Side-chain swaps in a minibinder designed against a TlpA family protein disulfide reductase from Rhodanobacter

Target sequence: MTNRTGSGWLNGTQWSDRPRDVALMKCRVRWLVGMAVLLGVSMGNAFASETKVDLSVRTSGGHVFKVDAQRGHWIIINYWATWCEACRDEMPMLAAFAASHPSVRMIGLTYENIAPAALRQFLAAHPTGYPVARVSEDKLPRALKPTYFGIHALPLTYVITPDGVVAKRWVGELDRTKLQALVGKRHN

Starting binder sequence: MKPKFTEKQVKEFRDRFKKFLEEVGLDFPDEDDGDKKFSVIIEDDNGNPHEFKLSFEELRDFLKQ

The site comprised three stretches of the target: Trp83 to Ala86, a loop and strand from Pro146 to Leu156, and a strand, loop and helix from Lys168 to Lys178. The 65-residue binder laid its first helix against target Tyr148, Phe149 and Ile151, while its first strand made backbone hydrogen bonds with target Gly150, His152, Leu154 and Glu173.

All structures and binding effects described here were computed, and none was observed experimentally. Each candidate carried one or more swaps in the working design, meaning the best binder up to that point, and replaced it only if predicted to bind better.

Candidate 1 had valine in place of Phe20, tryptophan in place of Asp30 and leucine in place of Lys37. Phe20 had rested against target Tyr148, Ile151, His152 and Ala153, Asp30 had formed a salt bridge with target Lys178, and the backbone of Lys37 had bonded to target Glu173. Predicted binding deteriorated sharply, and no reliable complex emerged. Losing the ring or the salt bridge could have been responsible, but the swaps were not separated.

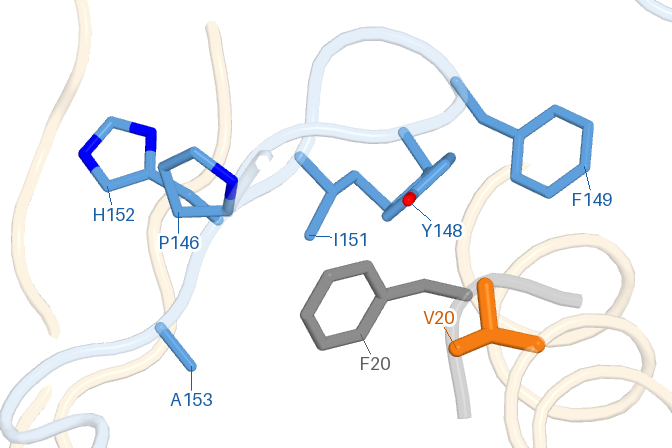
Valine in place of Phe20, overlaid on the earlier complex near target Tyr148, Ile151, His152 and Ala153, with the old side chain gray, the new one orange and target residues blue. The close-ups each come from a single predicted structure, whose polar contacts are dashed; the text goes by what most predictions agree on, which may be fewer bonds.

Candidate 2 had leucine in place of Phe5, phenylalanine in place of Leu54 and isoleucine in place of Phe56. Only Phe56 had made steady contact, with target Trp170, Val171 and Gly172. With these swaps, computed binding went down. Leu5 reached target Gly8 and Trp9, but neither Phe54 nor Ile56 engaged the target, and binder Ile42 left target Ile151. The shorter, branched isoleucine may have been unable to cover the ring's patch.

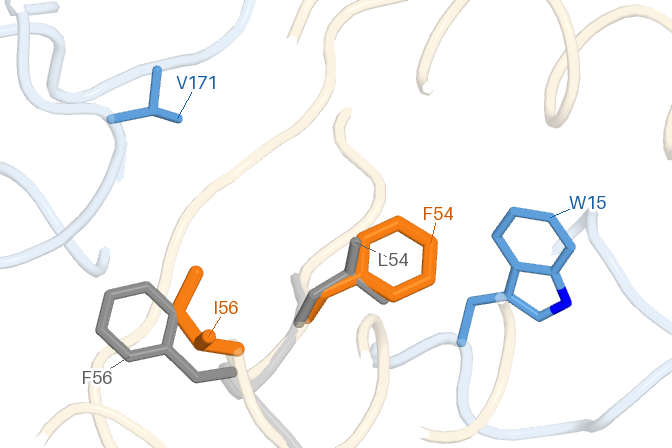
Isoleucine in place of Phe56 and phenylalanine in place of Leu54, with target Trp15 and Val171.

Candidate 3 had lysine in place of Glu23, a helix residue lying against target Tyr148 and Phe149. The prediction was essentially no change from the working design. Lys23 touched the same rings, although binder Phe38 slipped off target Val171. Tolerance of the reversed charge suggested that the contact relied on the side chain's hydrocarbon portion.

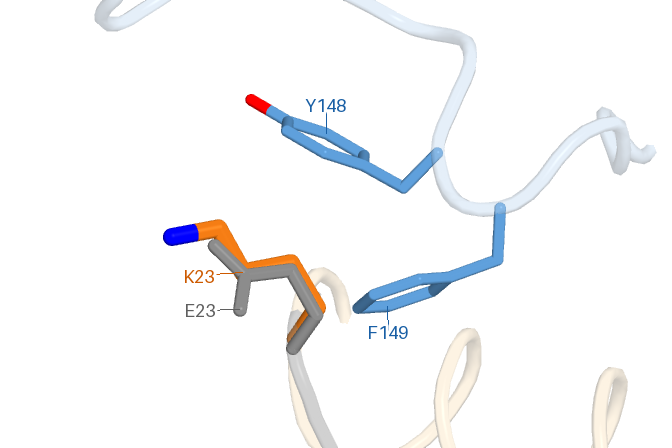
Lysine in place of Glu23, beside target Tyr148 and Phe149.

Candidate 4 had arginine in place of Ser39, a strand residue whose backbone had paired with that of target Leu154. The swap left the binder predicted to bind far less tightly, with no dependable placement on the target. With the backbones so close, there was probably too little room for a long, charged side chain.

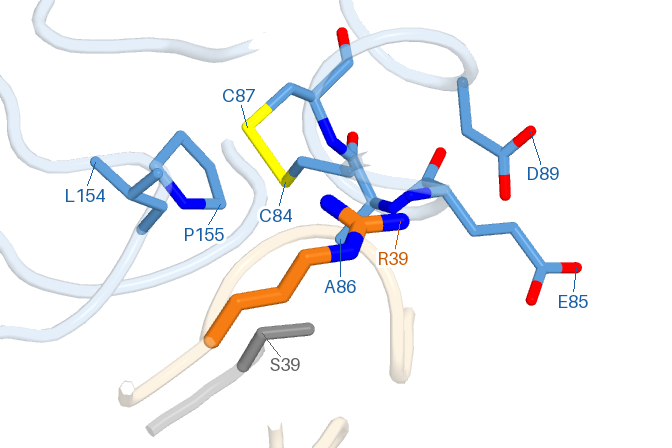
Arginine in place of Ser39, overlaid on the earlier complex near target Cys84, Glu85, Ala86, Leu154 and Pro155.

Candidate 5 had arginine in place of Lys4, a loop residue without a consistent target partner. What followed for modelled binding was no net effect. Arg4 only grazed target Trp15 and Asp17, as seemed reasonable for a charge-preserving swap outside the main site.

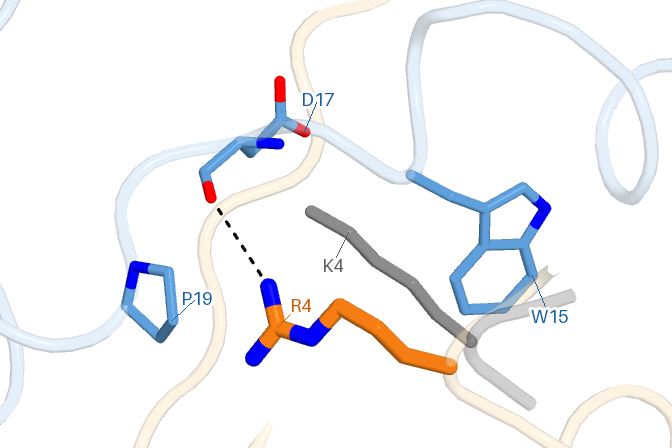
Arginine in place of Lys4, near target Trp15, Asp17 and Pro19.

Candidate 6 had leucine in place of Phe20, glutamate in place of Asp44 and glutamine in place of Phe56. Asp44 had been free of the target, whereas the two rings had covered the target patches around Ile151 and Val171, respectively. Relative to the working design, predicted binding deteriorated greatly, and the complex could not be modelled reliably. Removing both rings was a plausible cause, though their individual shares were unknown.

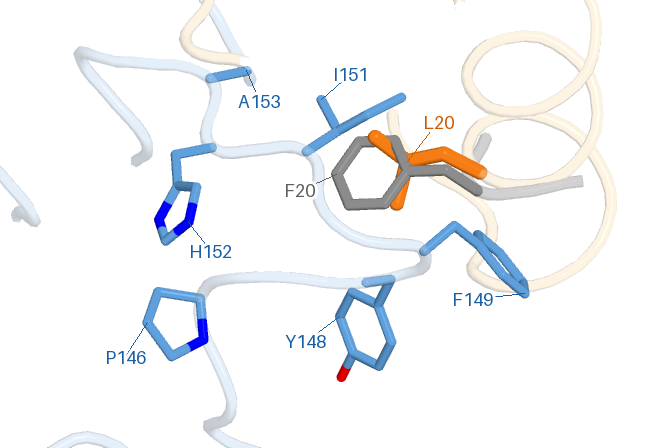
Leucine in place of Phe20, among target Tyr148, Ile151, His152 and Ala153.

Candidate 7 had leucine in place of Phe38, which had lain on target Val171 and Gly172. With this swap, predicted binding went up, and the candidate became the working design. The binder settled differently, and Leu38 lightly touched target Ala86, Ala153, Leu154, Pro155, Val171 and Gly172. A smaller, more flexible hydrophobic side chain may have fitted better between these target segments.

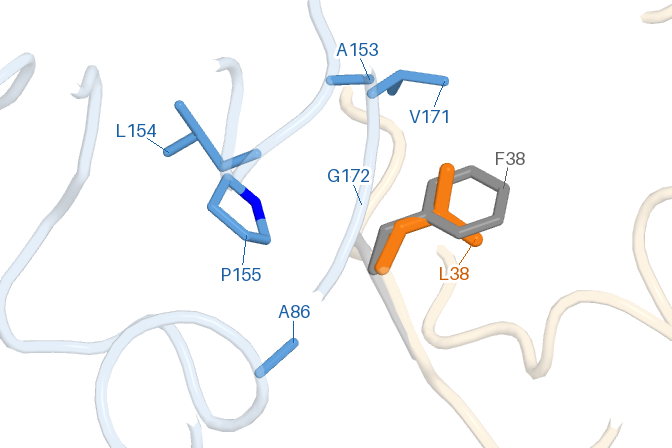
Leucine in place of Phe38, among target Ala86, Ala153, Leu154, Pro155, Val171 and Gly172.

Candidate 8 had glutamine in place of Glu22, methionine in place of Phe52 and leucine in place of Gln65. Of these, only Phe52 had touched the target, at Trp9. The computed result was a regression from the working design. None of the new residues made steady contact, binder Ile42 lost target Ile151, and binder Glu43 lost its backbone bond to target Gly150. One possibility was that Phe52 had helped to hold the neighboring strand in position.

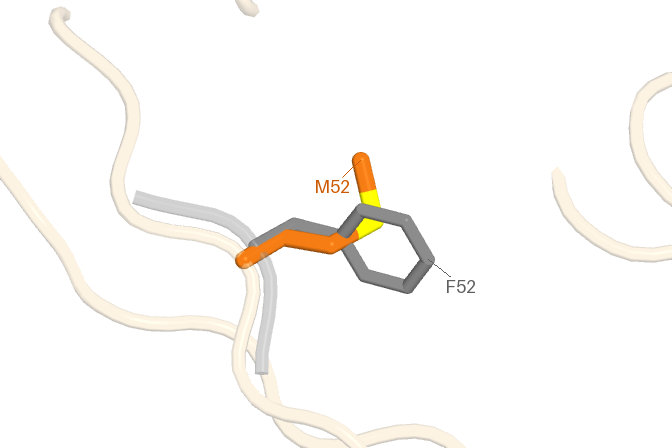
Methionine in place of Phe52, with no target residue close enough to be drawn.

Candidate 9 had serine in place of Lys4, which lacked a steady partner, and valine in place of Glu23, which now touched target Tyr148. The pair left the binder predicted to bind about as tightly. Ser4 stayed clear of the target, while Val23 met target Tyr148 and Phe149. Position 23 had thus accepted acidic, basic and nonpolar residues, suggesting that it demanded little specific chemistry.

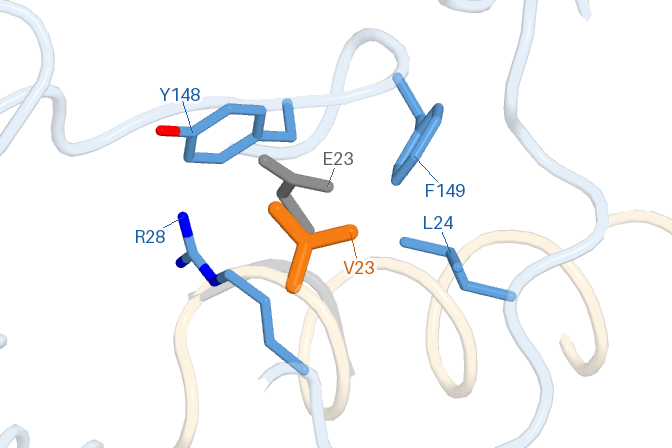
Valine in place of Glu23, with target Leu24, Arg28, Tyr148 and Phe149.

Candidate 10 had tyrosine in place of Phe20, valine in place of Ile41 and arginine in place of Glu51. Phe20 had sat among target Tyr148, Ile151, His152 and Ala153. Ile41 and Glu51 had both touched target Trp83, and Ile41 had also contacted target His152 and paired with its backbone. What followed for predicted binding was enhancement, and all three swaps entered the working design.

The new residues kept those contacts, and Tyr20 added a hydrogen bond to the backbone of target Ala153. Binder Ser39, Lys53 and Phe62 also came against target Trp83, Glu85 and Leu10, respectively. A hydroxyl that anchored the ring without sacrificing its packing was an attractive explanation, but tyrosine was not tested alone.

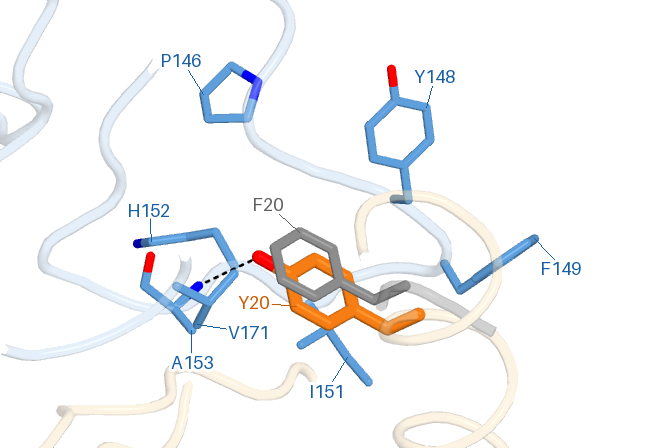
Tyrosine in place of Phe20, with target Tyr148, Ile151, His152, Ala153 and Val171.

Candidate 11 had methionine in place of Phe17, which had rested on target Ile151, and serine in place of Phe28, which had no steady contact. Predicted binding persisted about unchanged, so neither swap was kept. Met17 still met target Ile151 and Ser28 remained unengaged, while binder Asp27 gained contact with target Lys168 and binder Phe62 left target Leu10. A flexible hydrophobic chain apparently sufficed at position 17.

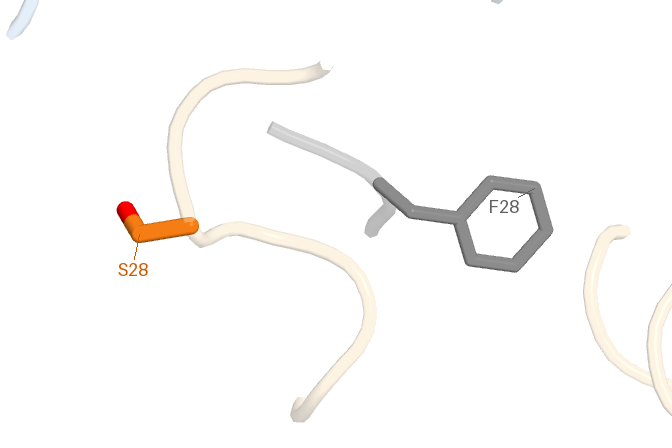
Serine in place of Phe28, with no target residue near enough to be drawn.

Candidate 12 had phenylalanine in place of Leu26, methionine in place of Phe28 and proline in place of Leu38. Leu26 had touched target Arg169, Phe28 had been unengaged, and Leu38 had brushed target Ala86, Ala153, Leu154, Val171 and Gly172. With these swaps, modelled binding went far down.

Phe26 moved to target Trp170 and Val171, Met28 found no partner, and Pro38 retained only target Gly172. Binder Lys37 lost its backbone pairing with target Glu173, and binder Asp33 and Lys36 parted from target Lys178 and Asp175, respectively. Proline, which restricts the backbone and lacks an amide hydrogen, may have distorted the strand, although Phe26 could also have contributed.

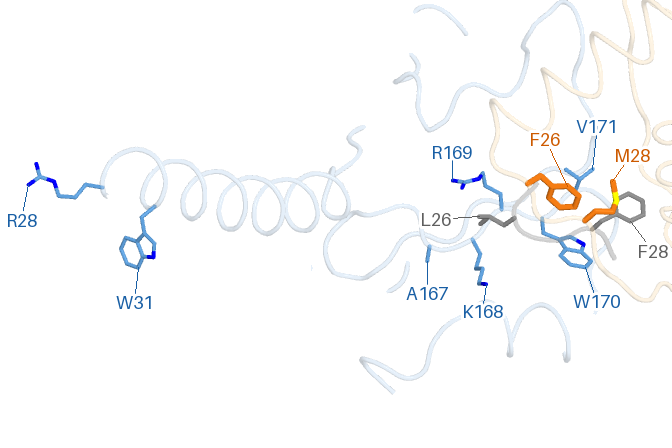
Phenylalanine in place of Leu26 and methionine in place of Phe28, near target Arg169, Trp170 and Val171.

Candidate 13 had methionine in place of Phe17 and glutamine in place of Val24. Phe17 had touched target Ile151, and Val24 had touched target Tyr148 while bonding through its backbone to target Arg169. The prediction was an improvement on the working design, and both swaps were carried forward.

Met17 and Gln24 kept the side-chain contacts, but the bond from position 24 disappeared and binder Arg16 no longer leaned on target Phe149. Binder Asp27 gained a backbone pairing with target Val171. Since Met17 had appeared in a neutral candidate, Gln24 was the likelier contributor, perhaps by letting the loop settle along the target strand, though it was not tested alone.

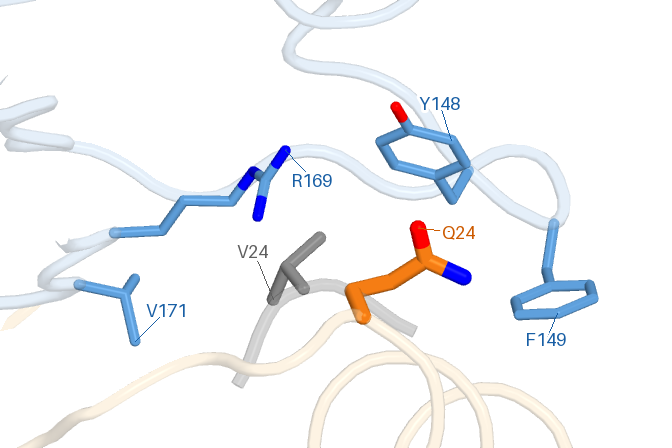
Glutamine in place of Val24, with target Tyr148, Phe149, Arg169 and Val171.

Candidate 14 had lysine in place of Asp33, a loop residue in glancing contact with target Lys178. The swap left the binder predicted to bind less tightly. Lys33 made no steady contact, probably because a weak attraction to the target lysine had turned into repulsion.

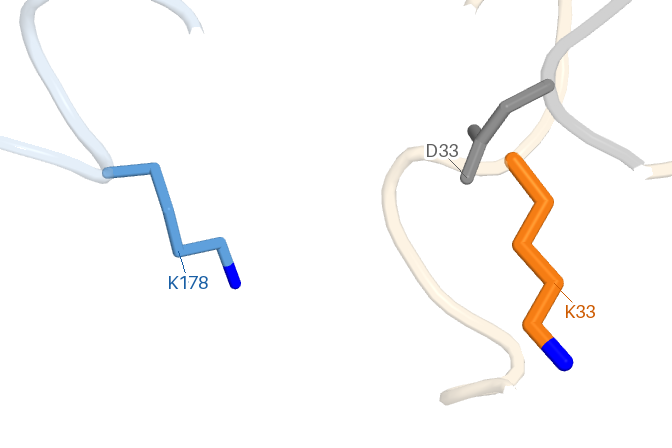
Lysine in place of Asp33, near target Lys178.

Candidate 15 had asparagine in place of Arg16, which had hydrogen-bonded to the backbone of target Phe149, and again lysine in place of Asp33, near target Lys178. What followed for computed binding was severe impairment. Asn16 touched target Phe149 without making the bond, and Lys33 was again unengaged, although binder Tyr20 gained a bond to the backbone of target Pro146. The loss exceeded that with Lys33 alone, suggesting that arginine's long reach to the target backbone mattered.

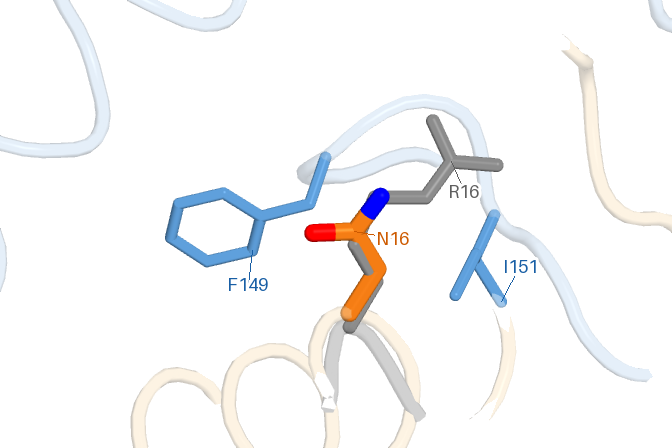
Asparagine in place of Arg16, beside target Phe149 and Ile151.

Candidate 16 had lysine in place of Leu26, which now lay against target Arg169 and Val171. Predicted binding deteriorated steeply, and no trustworthy complex was obtained. A positive charge was probably ill suited to a hydrophobic contact next to a target arginine.

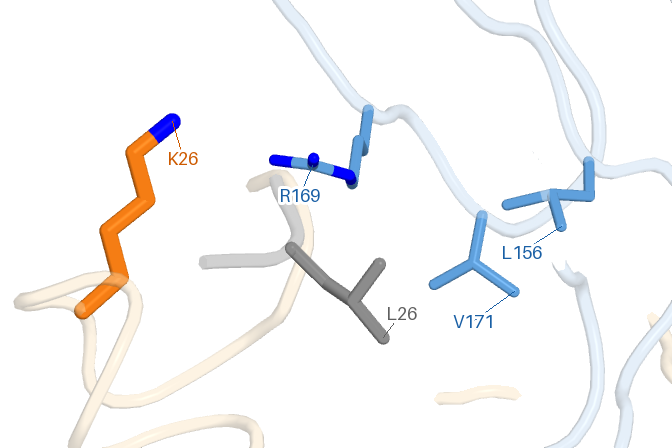
Lysine in place of Leu26, overlaid on the earlier complex near target Leu156, Arg169 and Val171.

Candidate 17 had isoleucine in place of Tyr20, proline in place of Lys37 and isoleucine in place of Val41. Tyr20 had touched target Ile151, His152 and Ala153, bonding to the last. Lys37 had paired with target Glu173, and Val41 had paired with target His152 and touched target Trp83. With these swaps, predicted binding went down drastically, leaving no credible arrangement of the two proteins. Isoleucine at 41 had been accommodated in the starting binder, so suspicion fell on the lost ring and on proline's inability to donate a backbone hydrogen bond.

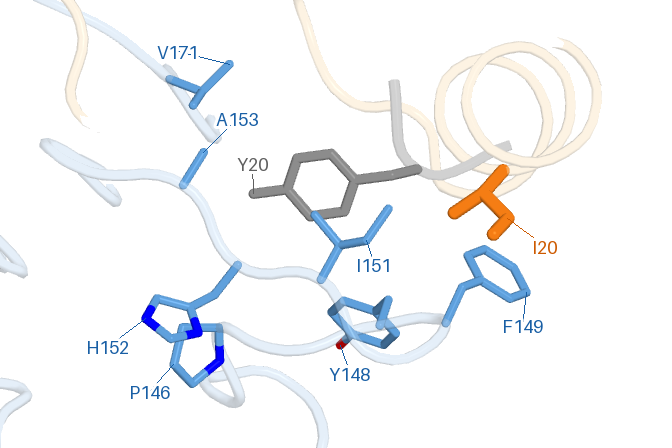
Isoleucine in place of Tyr20, overlaid on the earlier complex near target Tyr148, Ile151, His152 and Ala153.

Candidate 18 had threonine in place of Ser39, which had touched target Trp83 and paired with target Leu154, and glutamate in place of Pro49, which had no steady partner. The computed result was no appreciable change from the working design, which was retained. Thr39 preserved both interactions and Glu49 stayed off the target. Position 39 seemed to have room for an extra methyl group, though not for arginine.

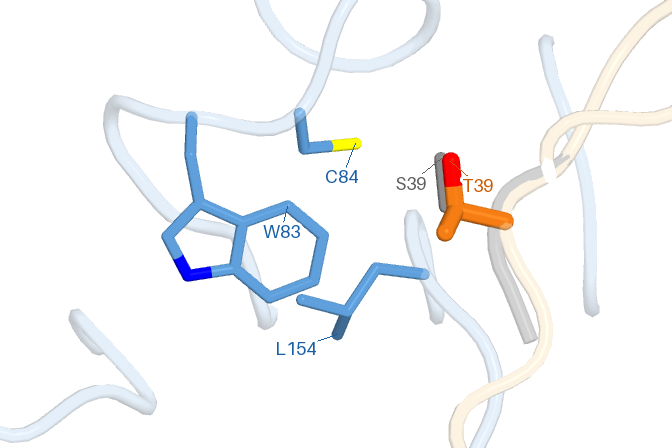
Threonine in place of Ser39, with target Trp83, Cys84 and Leu154.

The best design overall was candidate 13, which carried Met17, Tyr20, Gln24, Leu38, Val41 and Arg51. Its interface was modelled with confidence, and it was predicted to bind far better than the starting binder.

Final binder sequence: MKPKFTEKQVKEFRDRMKKYLEEQGLDFPDEDDGDKKLSVVIEDDNGNPHRFKLSFEELRDFLKQ

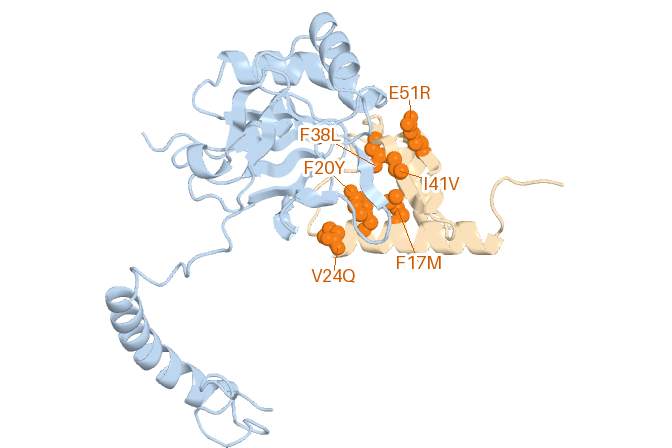
The whole final complex, with the target pale blue, the binder pale orange and the side chains that differ from the start shown as orange spheres.

Taken together, the predictions favored a binder whose backbone paired with the target's, through positions 37, 39, 41 and 43 to target Glu173, Leu154, His152 and Gly150, and through position 27 to target Arg169 and Val171. Along the binder strand, they favored leucine over phenylalanine at 38 and a small residue, serine or threonine, at 39. In the first helix, they favored arginine at 16 to reach the backbone of target Phe149, a hydrophobic residue at 17 against target Ile151, and an aromatic ring at 20, where tyrosine could also bond to target Ala153.

The best model also placed Leu26 and Phe56 on target Val171, Gln24 on target Tyr148, and Val41 and Arg51 on target Trp83, with salt bridges from binder Lys36 and Lys53 to target Asp175 and Glu85. Binder positions 4 and 23 were permissive. Single swaps argued against arginine at 39 and against lysine at 26 or 33, each of the latter lying near a positive target residue. Less certainly, because the evidence came from combined swaps, the predictions disfavored shortening Arg16, placing proline at 37 or 38, and removing the rings at 20, 52 or 56.